The target was a DUF6482 family protein from an unclassified Pseudomonas, or possibly one domain of it.

Target sequence: MNKQELFHLAEQGSVDELNLLSLESGIYLLEIRTASHTSMLRNDQDKVMHLRSVEQARLLLEGLPPTPFFLVHASPYNEMCGLDDALQQPLRIPVSLEAWR

Starting minibinder: PSEEELAEAMAEAEEEIEEIHEEMDEALAGFGEEAERAMAHYRGELARLRAMGFSPLQILIVLRIYRRDLYYRFYEELPRRRAQ

Predicted starting complex, target first:
């Protein structure tokens, strides 16, 4: 879905949660979860939108009705770390939608 | 993992968290009040996560993400905007 569709759904209370997926490349993707399915945020060219920081996502979503928002680490393994399996699970952290600038 | 092994891993994570904060303070010192506000914001975010019960290992992962975001902002994004 695009930004306009996202804002429309959120104003109707139809968005259950937003997950900001942090990829190893330093790219973020926004996942939108509703009662019936999960969608990715897309740009005006119908491509999955690529963000470069959590703050960019907050600025993009400025004015959105209060919606559960999470930072998700999509690649939990780390060869340099040597941690056990229990510490390598996906990380999902509640974060504020409020831009701090 | 045993309780002892977890405690050691948590202590090592705390040491790295401190090292990263020192690294970031030094790396961003030349960017003035904007960098200070950004650092204060992210320190506040990490403190909130600790209060919610997130472990030092989880905090370390988030801090590495925030370090990457801030370095991108001050060493790549900001210089490109000023050059335009």
């Amino acid at each position: 879905m695009n930004k306009q569709e996202l804002f429309h759904l959120a104003e109707q209370g139809s968005v259950d949660e937003l997950n900001l997926l942090s990829l190893e490349s330093g790219i973020y993707l926004l996942e939108i979860r509703t009662a019936s399915h999960t969608s990715m945020l897309r740009n005006d060219q119908d491509k999955v939108m690529h963000l470069r920081s959590v703050e960019q996502a907050r600025l993009l979503l400025e004015g959105l009705p209060p919606t559960p928002f999470f930072l998700v680490h999509a690649s939990p393994y780390n060869e340099m770390c040597g941690l056990d399996d229990a510490l390598q699970q996906p990380l999902r952290i509640p974060v504020s939608l409020e831009a701090w600038r | 993992p045993s309780e002892e092994e977890l405690a050691e891993a948590m202590a090592e994570a705390e040491e790295e968290i401190e090292e990263i904060h020192e690294e970031m303070d030094e790396a961003l010192a030349g960017f003035g009040e904007e960098a200070e506000r950004a650092m204060a914001h992210y320190r506040g975010e990490l403190a909130r996560l600790r209060a919610m019960g997130f472990s030092p290992l989880q905090i370390l992962i988030v801090l590495r993400i925030y370090r990457r975001d801030l370095y991108y902002r001050f060493y790549e994004e900001l210089p490109r905007r000023r050059a335009q």

Nothing was tested at the bench, and every structure and change in binding described here was a computed prediction.

Trial 1 made the substitution R68K in the starting design, and predicted binding was reduced. From the binder's third helix, R68 had hydrogen-bonded to target S22, Y28 and the backbone of L23 while lying against G26. Lysine kept only the G26 contact, and binder E77 also lost its hydrogen bond to target Q56. Positive charge alone seemed insufficient, probably because arginine's broad guanidinium group can reach several partners at once.

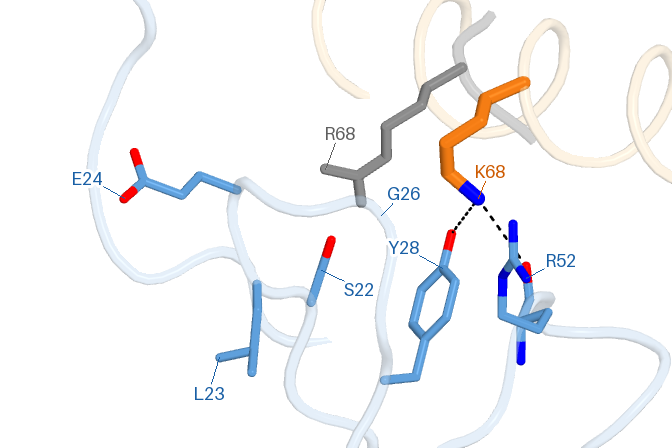
R68K near target S22, L23, G26 and Y28, with the old side chain in gray, the new one in orange and target residues in blue. Dashes in these pictures mark polar contacts in a single prediction; only those that persist from model to model count as bonds in the text.

In trial 2, R48Y was predicted to be harmful. The arginine, on the second helix, had donated a hydrogen bond to the backbone of target P94. Tyrosine found no lasting partner, and the bond from binder E77 to target Q56 again disappeared. A stiff ring may have been less able than a long, flexible side chain to reach that carbonyl.

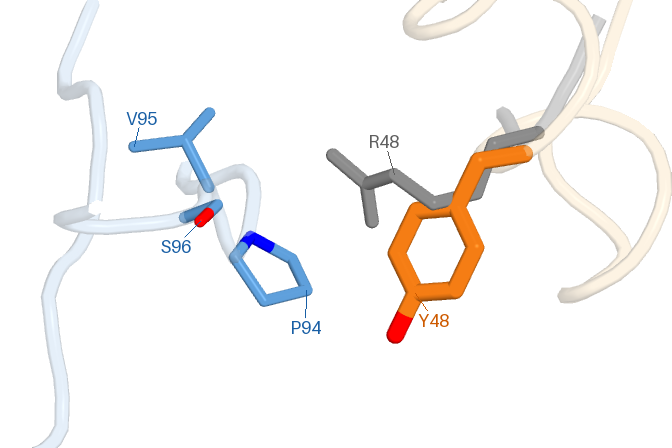
R48Y beside target P94, V95 and S96.

Trial 3 tried Q58Y, which reduced predicted binding. The glutamine had rested against target L91 from early in the third helix. The variant could not be placed reliably on the target, so crowding by the larger ring was only a possible explanation.

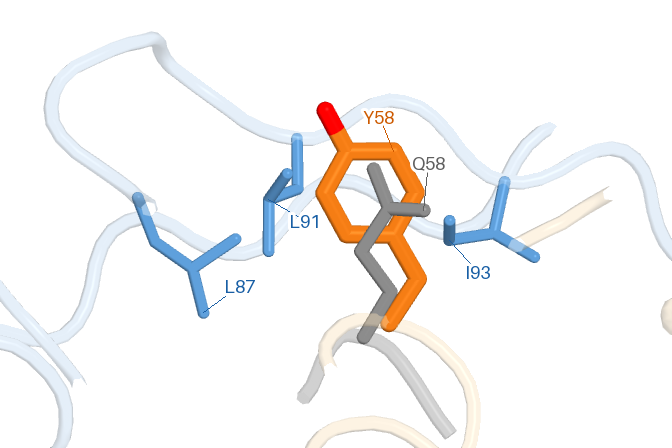
Q58Y with target L87, L91 and I93.

R68D, in trial 4, was predicted to be very harmful, and no dependable complex emerged. Aspartate is short, negatively charged and unable to donate hydrogen bonds, so it probably could not replace arginine's links to target S22, L23 and Y28.

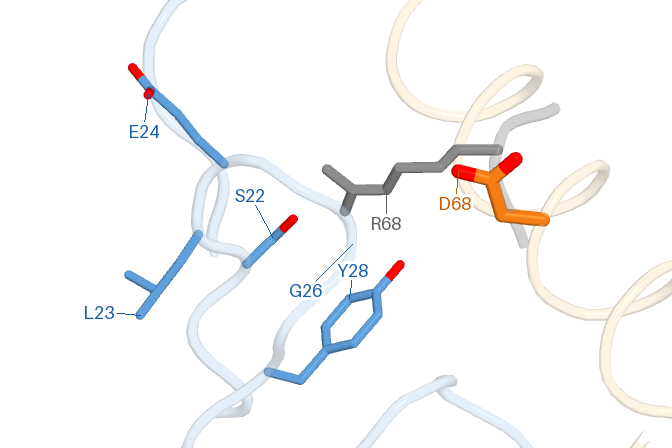
R68D with target S22, L23, E24, G26 and Y28.

Trial 5 combined E45W + I65L + Y72L, and predicted binding was greatly reduced. E45, on the second helix, had only grazed target R58 and V95. On the third helix, I65 had sat against target Y28 and L71, and Y72 against target R52. The variant's binding geometry was too uncertain to interpret, and no single substitution could be blamed.

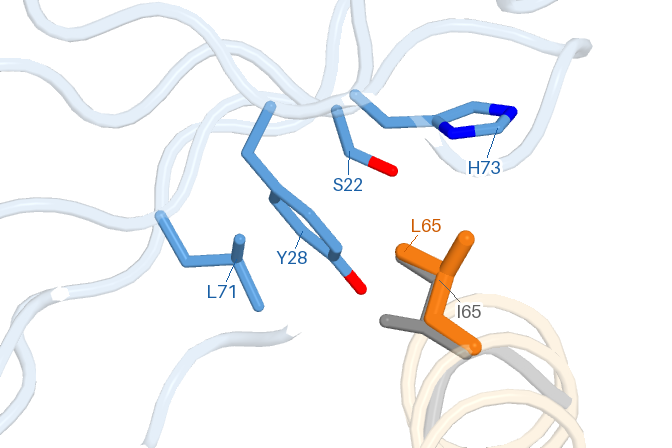
I65L, with the variant laid onto the earlier design's pose, near target S22, Y28, L71 and H73.

Trial 6 introduced A9L + M10E, a pair predicted to be helpful. Neither first-helix position had made a consistent contact before. L9 now reached target L83, while E10 remained unengaged. The added hydrophobic contact was a plausible cause, though the substitutions were not tested separately. This design became the current lead.

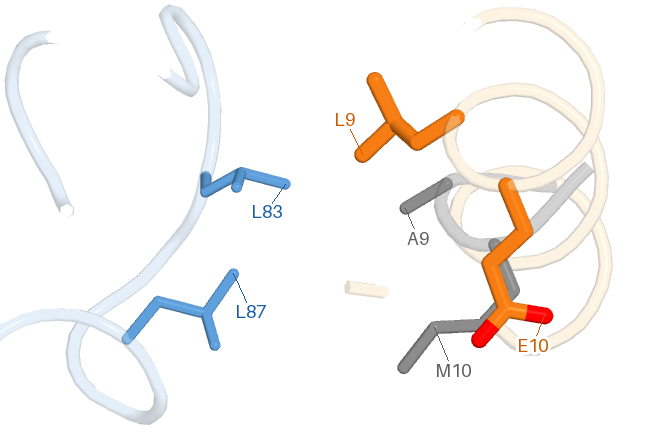
A9L + M10E near target L83 and L87.

With Y42I + F54Y + R73Y in trial 7, predicted binding was improved. On the second helix, I42 gave up the tyrosine's contact with target W100. In the following loop, F54 had touched target L91 and I93, whereas Y54 touched I93 and P94. On the third helix, R73 had lain close to target R101, a like charge, and the neutral Y73 settled against both W100 and R101. Relief of that repulsion may have contributed.

Elsewhere, binder H41 gained a hydrogen bond to the backbone of target E98, binder E45 a salt bridge to target R58, and binder L49 a contact with target P94. Binder R48 and R68 lost their bonds to the target backbone. Credit could not be divided among the substitutions, and all three entered the current lead.

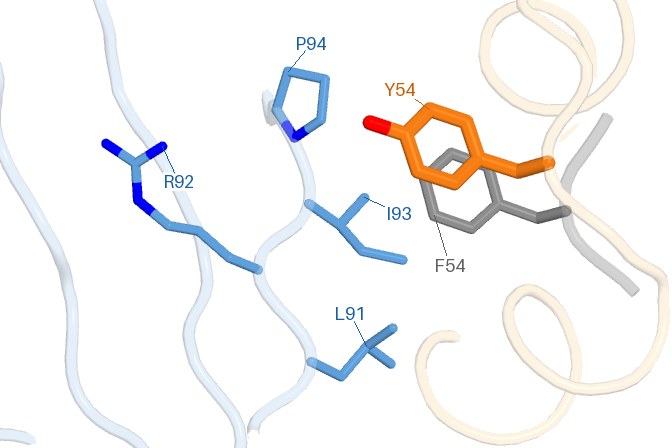
F54Y alongside target L91, R92, I93 and P94.

Trial 8 tested D69H, and predicted binding was sharply reduced. The third-helix aspartate had fitted against target Y28 and S53, hydrogen-bonding to Y28 and the backbone of V54. With histidine, no trustworthy arrangement was found. The site probably suited a compact carboxylate that could accept bonds from both a hydroxyl and a backbone amide.

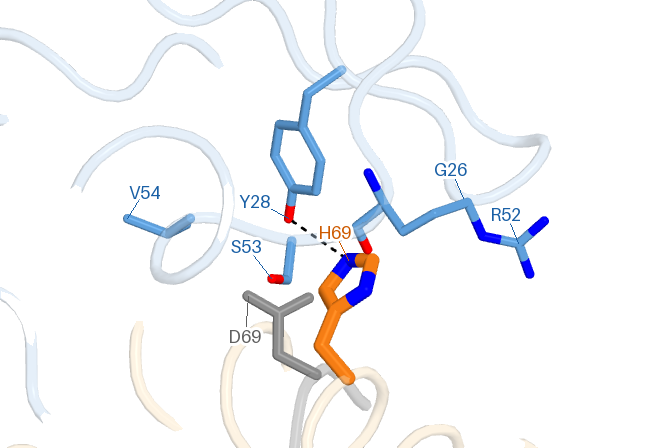
D69H among target Y28, R52, S53 and V54.

In trial 9, E34D + R37K left predicted binding essentially unchanged. On the second helix, E34 had leaned on target W100 and R37 had hydrogen-bonded to its backbone. D34 only brushed W100, and K37 only brushed W100 and R101, which suggested that the original contacts mattered little. The current lead was kept.

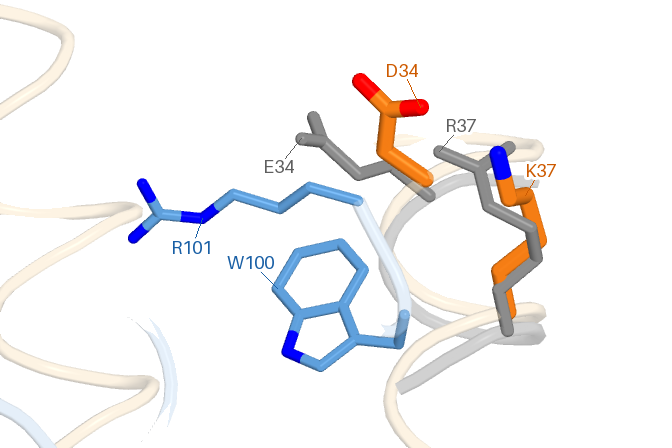
E34D + R37K near target W100 and R101.

Trial 10 brought together V62Y + R64Y + Y73Q, all on the third helix, and was predicted to be strongly harmful. V62 had touched target I93. Y62 kept that contact, extended to target L71 and L91, and hydrogen-bonded to the backbone of L71, L91 and R92. Position 64 stayed unengaged, while Q73 traded the ring's contacts with target W100 and R101 for glancing ones with E55 and W100.

Binder R48 and R68 recovered their backbone bonds and binder H41 switched to target R58, but the contacts that binder E45 and L49 had gained in trial 7 vanished. Losing the ring at 73 or forcing one in at 62 may have been costly, though the contacts did not settle the cause.

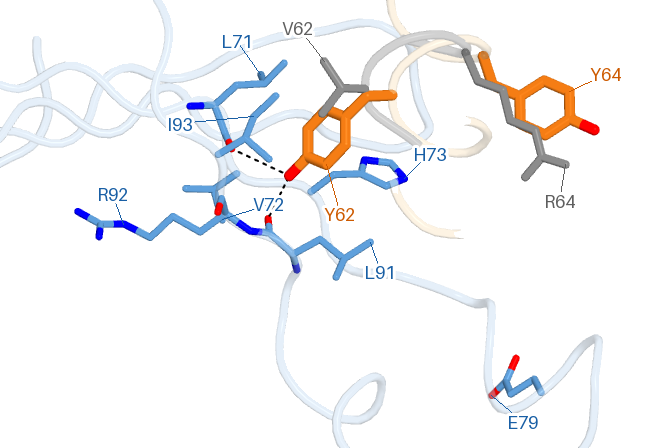
V62Y + R64Y with target L71, H73, L91, R92 and I93.

I61T, the substitution in trial 11, improved predicted binding. On the third helix, isoleucine had contacted target H73, P76 and L91, and the smaller threonine retained H73 and L91. Binder P1 now reached target M80, binder E10 hydrogen-bonded to target Y77, and binder R48 regained the backbone of target P94. In exchange, binder E34, H41 and E45 lost interactions with target W100, E98 and R58, respectively. Threonine made no hydrogen bond to the target, so the benefit may have come from leaving room for the first helix to settle. The variant became the current lead.

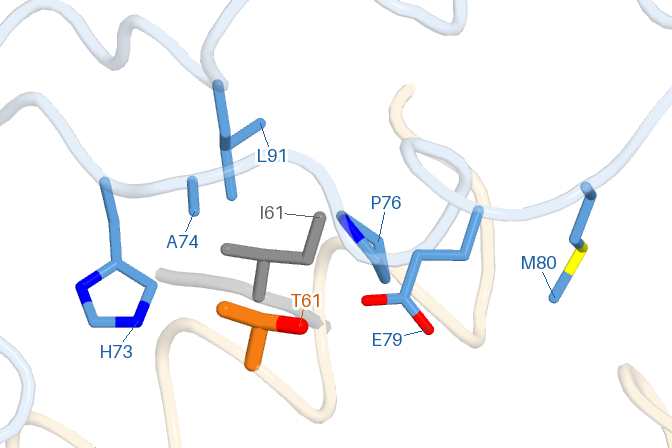
I61T with target H73, P76, M80 and L91.

Trial 12 placed P1W at the binder's N-terminus and was predicted to be harmless, though no better. Proline had touched target M80, C81 and L83, whereas tryptophan touched only M80. These terminal contacts appeared dispensable, and proline stayed.

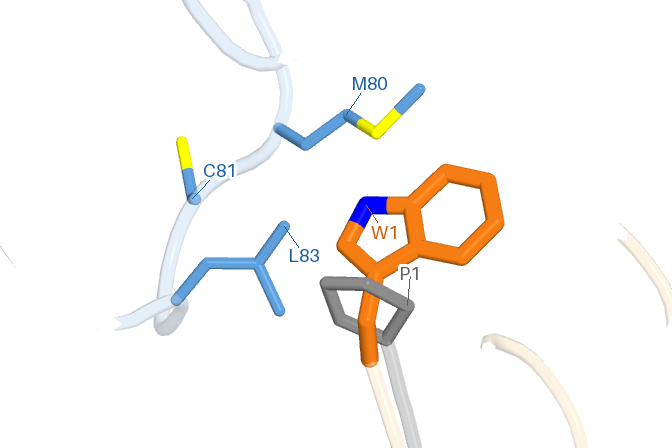
P1W beside target M80, C81 and L83.

Predicted binding was greatly reduced by P1M + E34V + R68Y in trial 13. M1 kept the contact with target L83 and formed a main-chain hydrogen bond with target C81. V34 lay against target W100, which the glutamate had only skimmed. Y68 hydrogen-bonded to target R52, abandoning S22, L23, G26 and Y28, and binder I65 and D69 lost hold of target Y28 too. Contacts regained by binder H41, E45 and Y54 did not compensate. R68Y was not isolated, but trials 1 and 4 made it the likeliest cause.

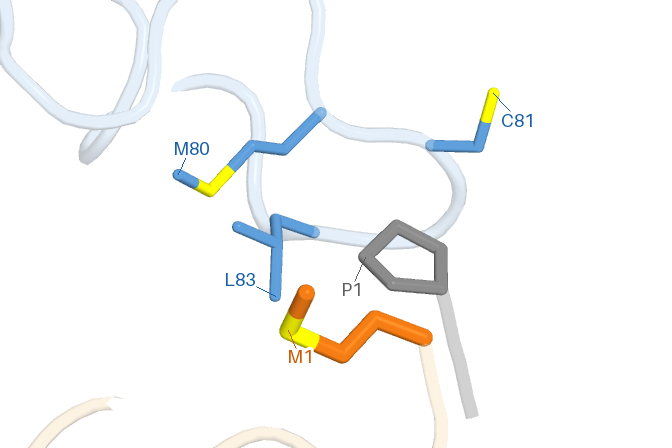
P1M beside target M80, C81 and L83.

Trial 14 made V62T, with predicted binding about unchanged. Valine's contact with target I93 gave way to a hydrogen bond with target H73. Binder T61 shifted from target H73 and L91 to P76, binder L9 left target M80, and binder Y54 and Y73 picked up target P94 and W100. Gains and losses apparently balanced for this similarly sized side chain, and valine was retained.

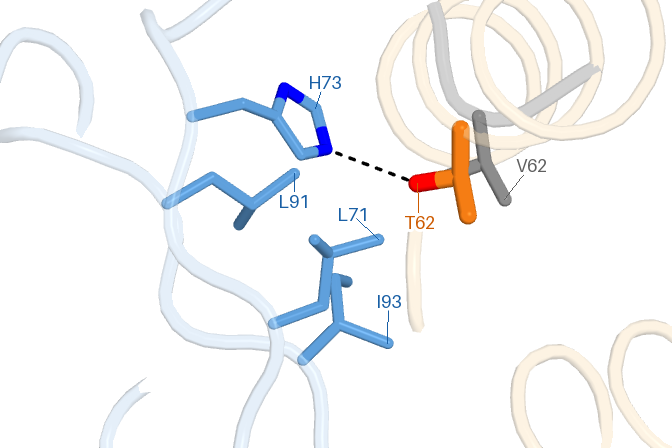
V62T among target L71, H73, L91 and I93.

In trial 15, L49Y + I65M + Y73F was predicted to be very harmful. Y49, on the second helix, kept leucine's contact with target I93 and added a hydrogen bond to the backbone of P94. M65 held target L71 and H73 but exchanged Y28 for S22, and F73 lost the contact with target R101. The binder shifted as a whole: its H41, I42 and E45 gained contacts, while its P1 and L9 came away from target M80. The outcome could not be pinned on any one substitution.

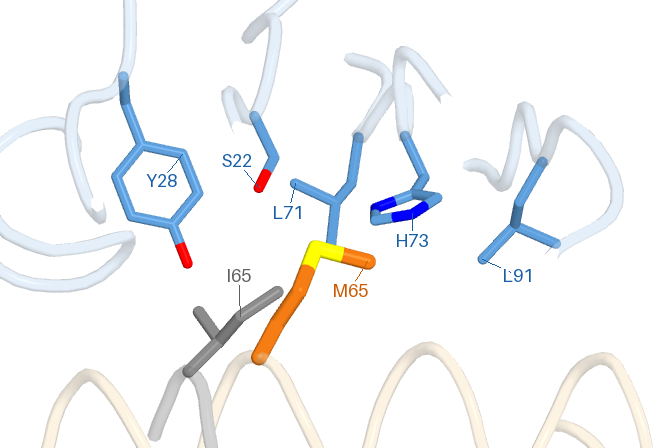
I65M with target S22, Y28, L71 and H73.

Trial 16 tried L49M alone, and predicted binding was effectively unchanged. Methionine covered target I93 as leucine had, suggesting that either aliphatic side chain suited the spot. Added contacts from binder H41, Y66 and Y73 to target R58, L71 and W100, respectively, brought no clear benefit. The current lead stood.

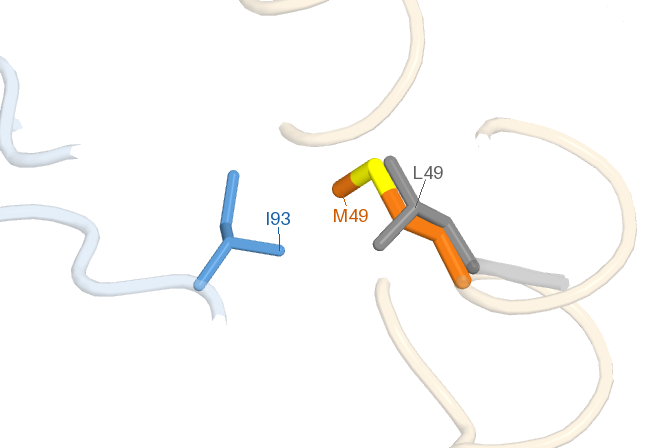
L49M next to target I93.

L9M, in trial 17, was predicted to be harmless. The first-helix leucine lay against target M80 in the current lead, and methionine made the same hydrophobic contact. With no evident gain, it was not adopted.

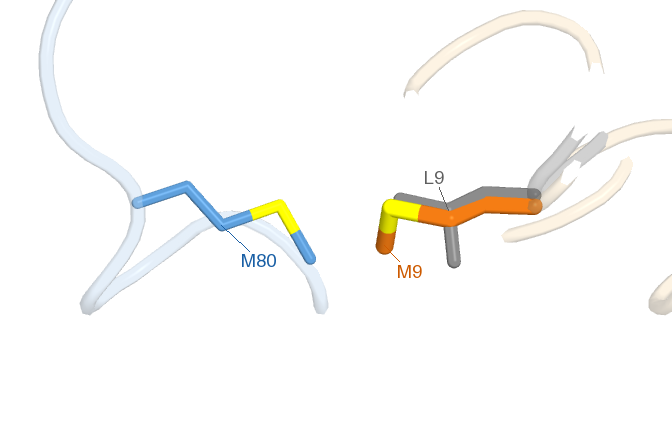
L9M next to target M80.

Trial 18 tested L9F, and predicted binding stayed much the same. The ring also rested on target M80, so this position seemed to accept hydrophobic side chains of varied shape. Leucine remained.

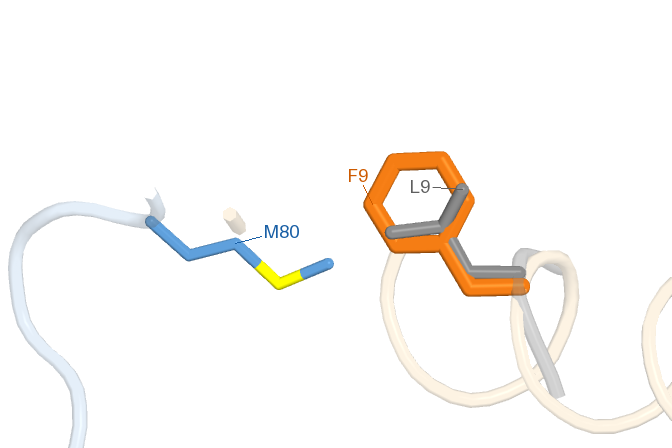
L9F next to target M80.

The best design overall came from trial 11 and carried A9L + M10E + Y42I + F54Y + I61T + R73Y. Its interface was modelled with confidence, and its predicted binding was greatly improved over the start.

Final sequence: PSEEELAELEAEAEEEIEEIHEEMDEALAGFGEEAERAMAHIRGELARLRAMGYSPLQILTVLRIYRRDLYYYFYEELPRRRAQ

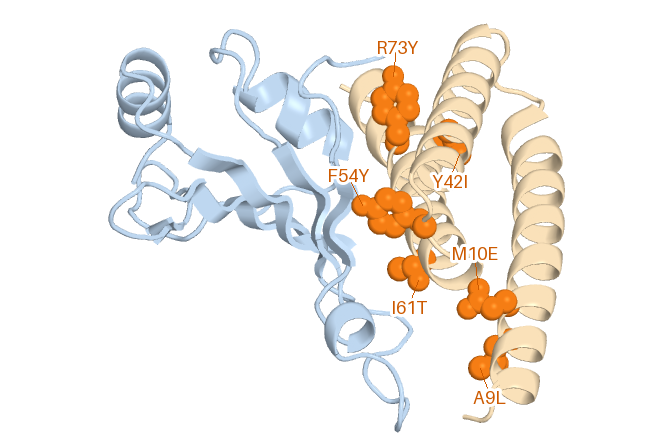
The final complex, with the target in pale blue, the binder in pale orange and side chains that differ from the start as orange spheres.

Above all, the predictions favored preserving the polar anchor around target Y28: arginine at binder 68 for target S22, L23 and Y28, and aspartate at binder 69 for target Y28 and the V54 backbone. Every variant that altered either fared worse. Binder I65 and Y72 flanked this anchor and looked worth keeping, although they were changed only in combinations.

Along target H73 and L91 to P94, the predictions favored threonine at binder 61, a small side chain at 62, leucine or methionine at 49, glutamine at 58 and arginine at 48. Tyrosine at 48 or 58 was harmful in the models, and combinations placing it at 49 or 62 fared poorly despite new hydrogen bonds. Tyrosines at binder 54 and 73 were supported as part of a group, the latter avoiding a positive charge beside target R101. Near target Y77 and M80, the best design used glutamate at binder 10 and a hydrophobic residue at 9, where leucine, methionine and phenylalanine served about equally. Binder positions 1, 34 and 37 appeared tolerant of change.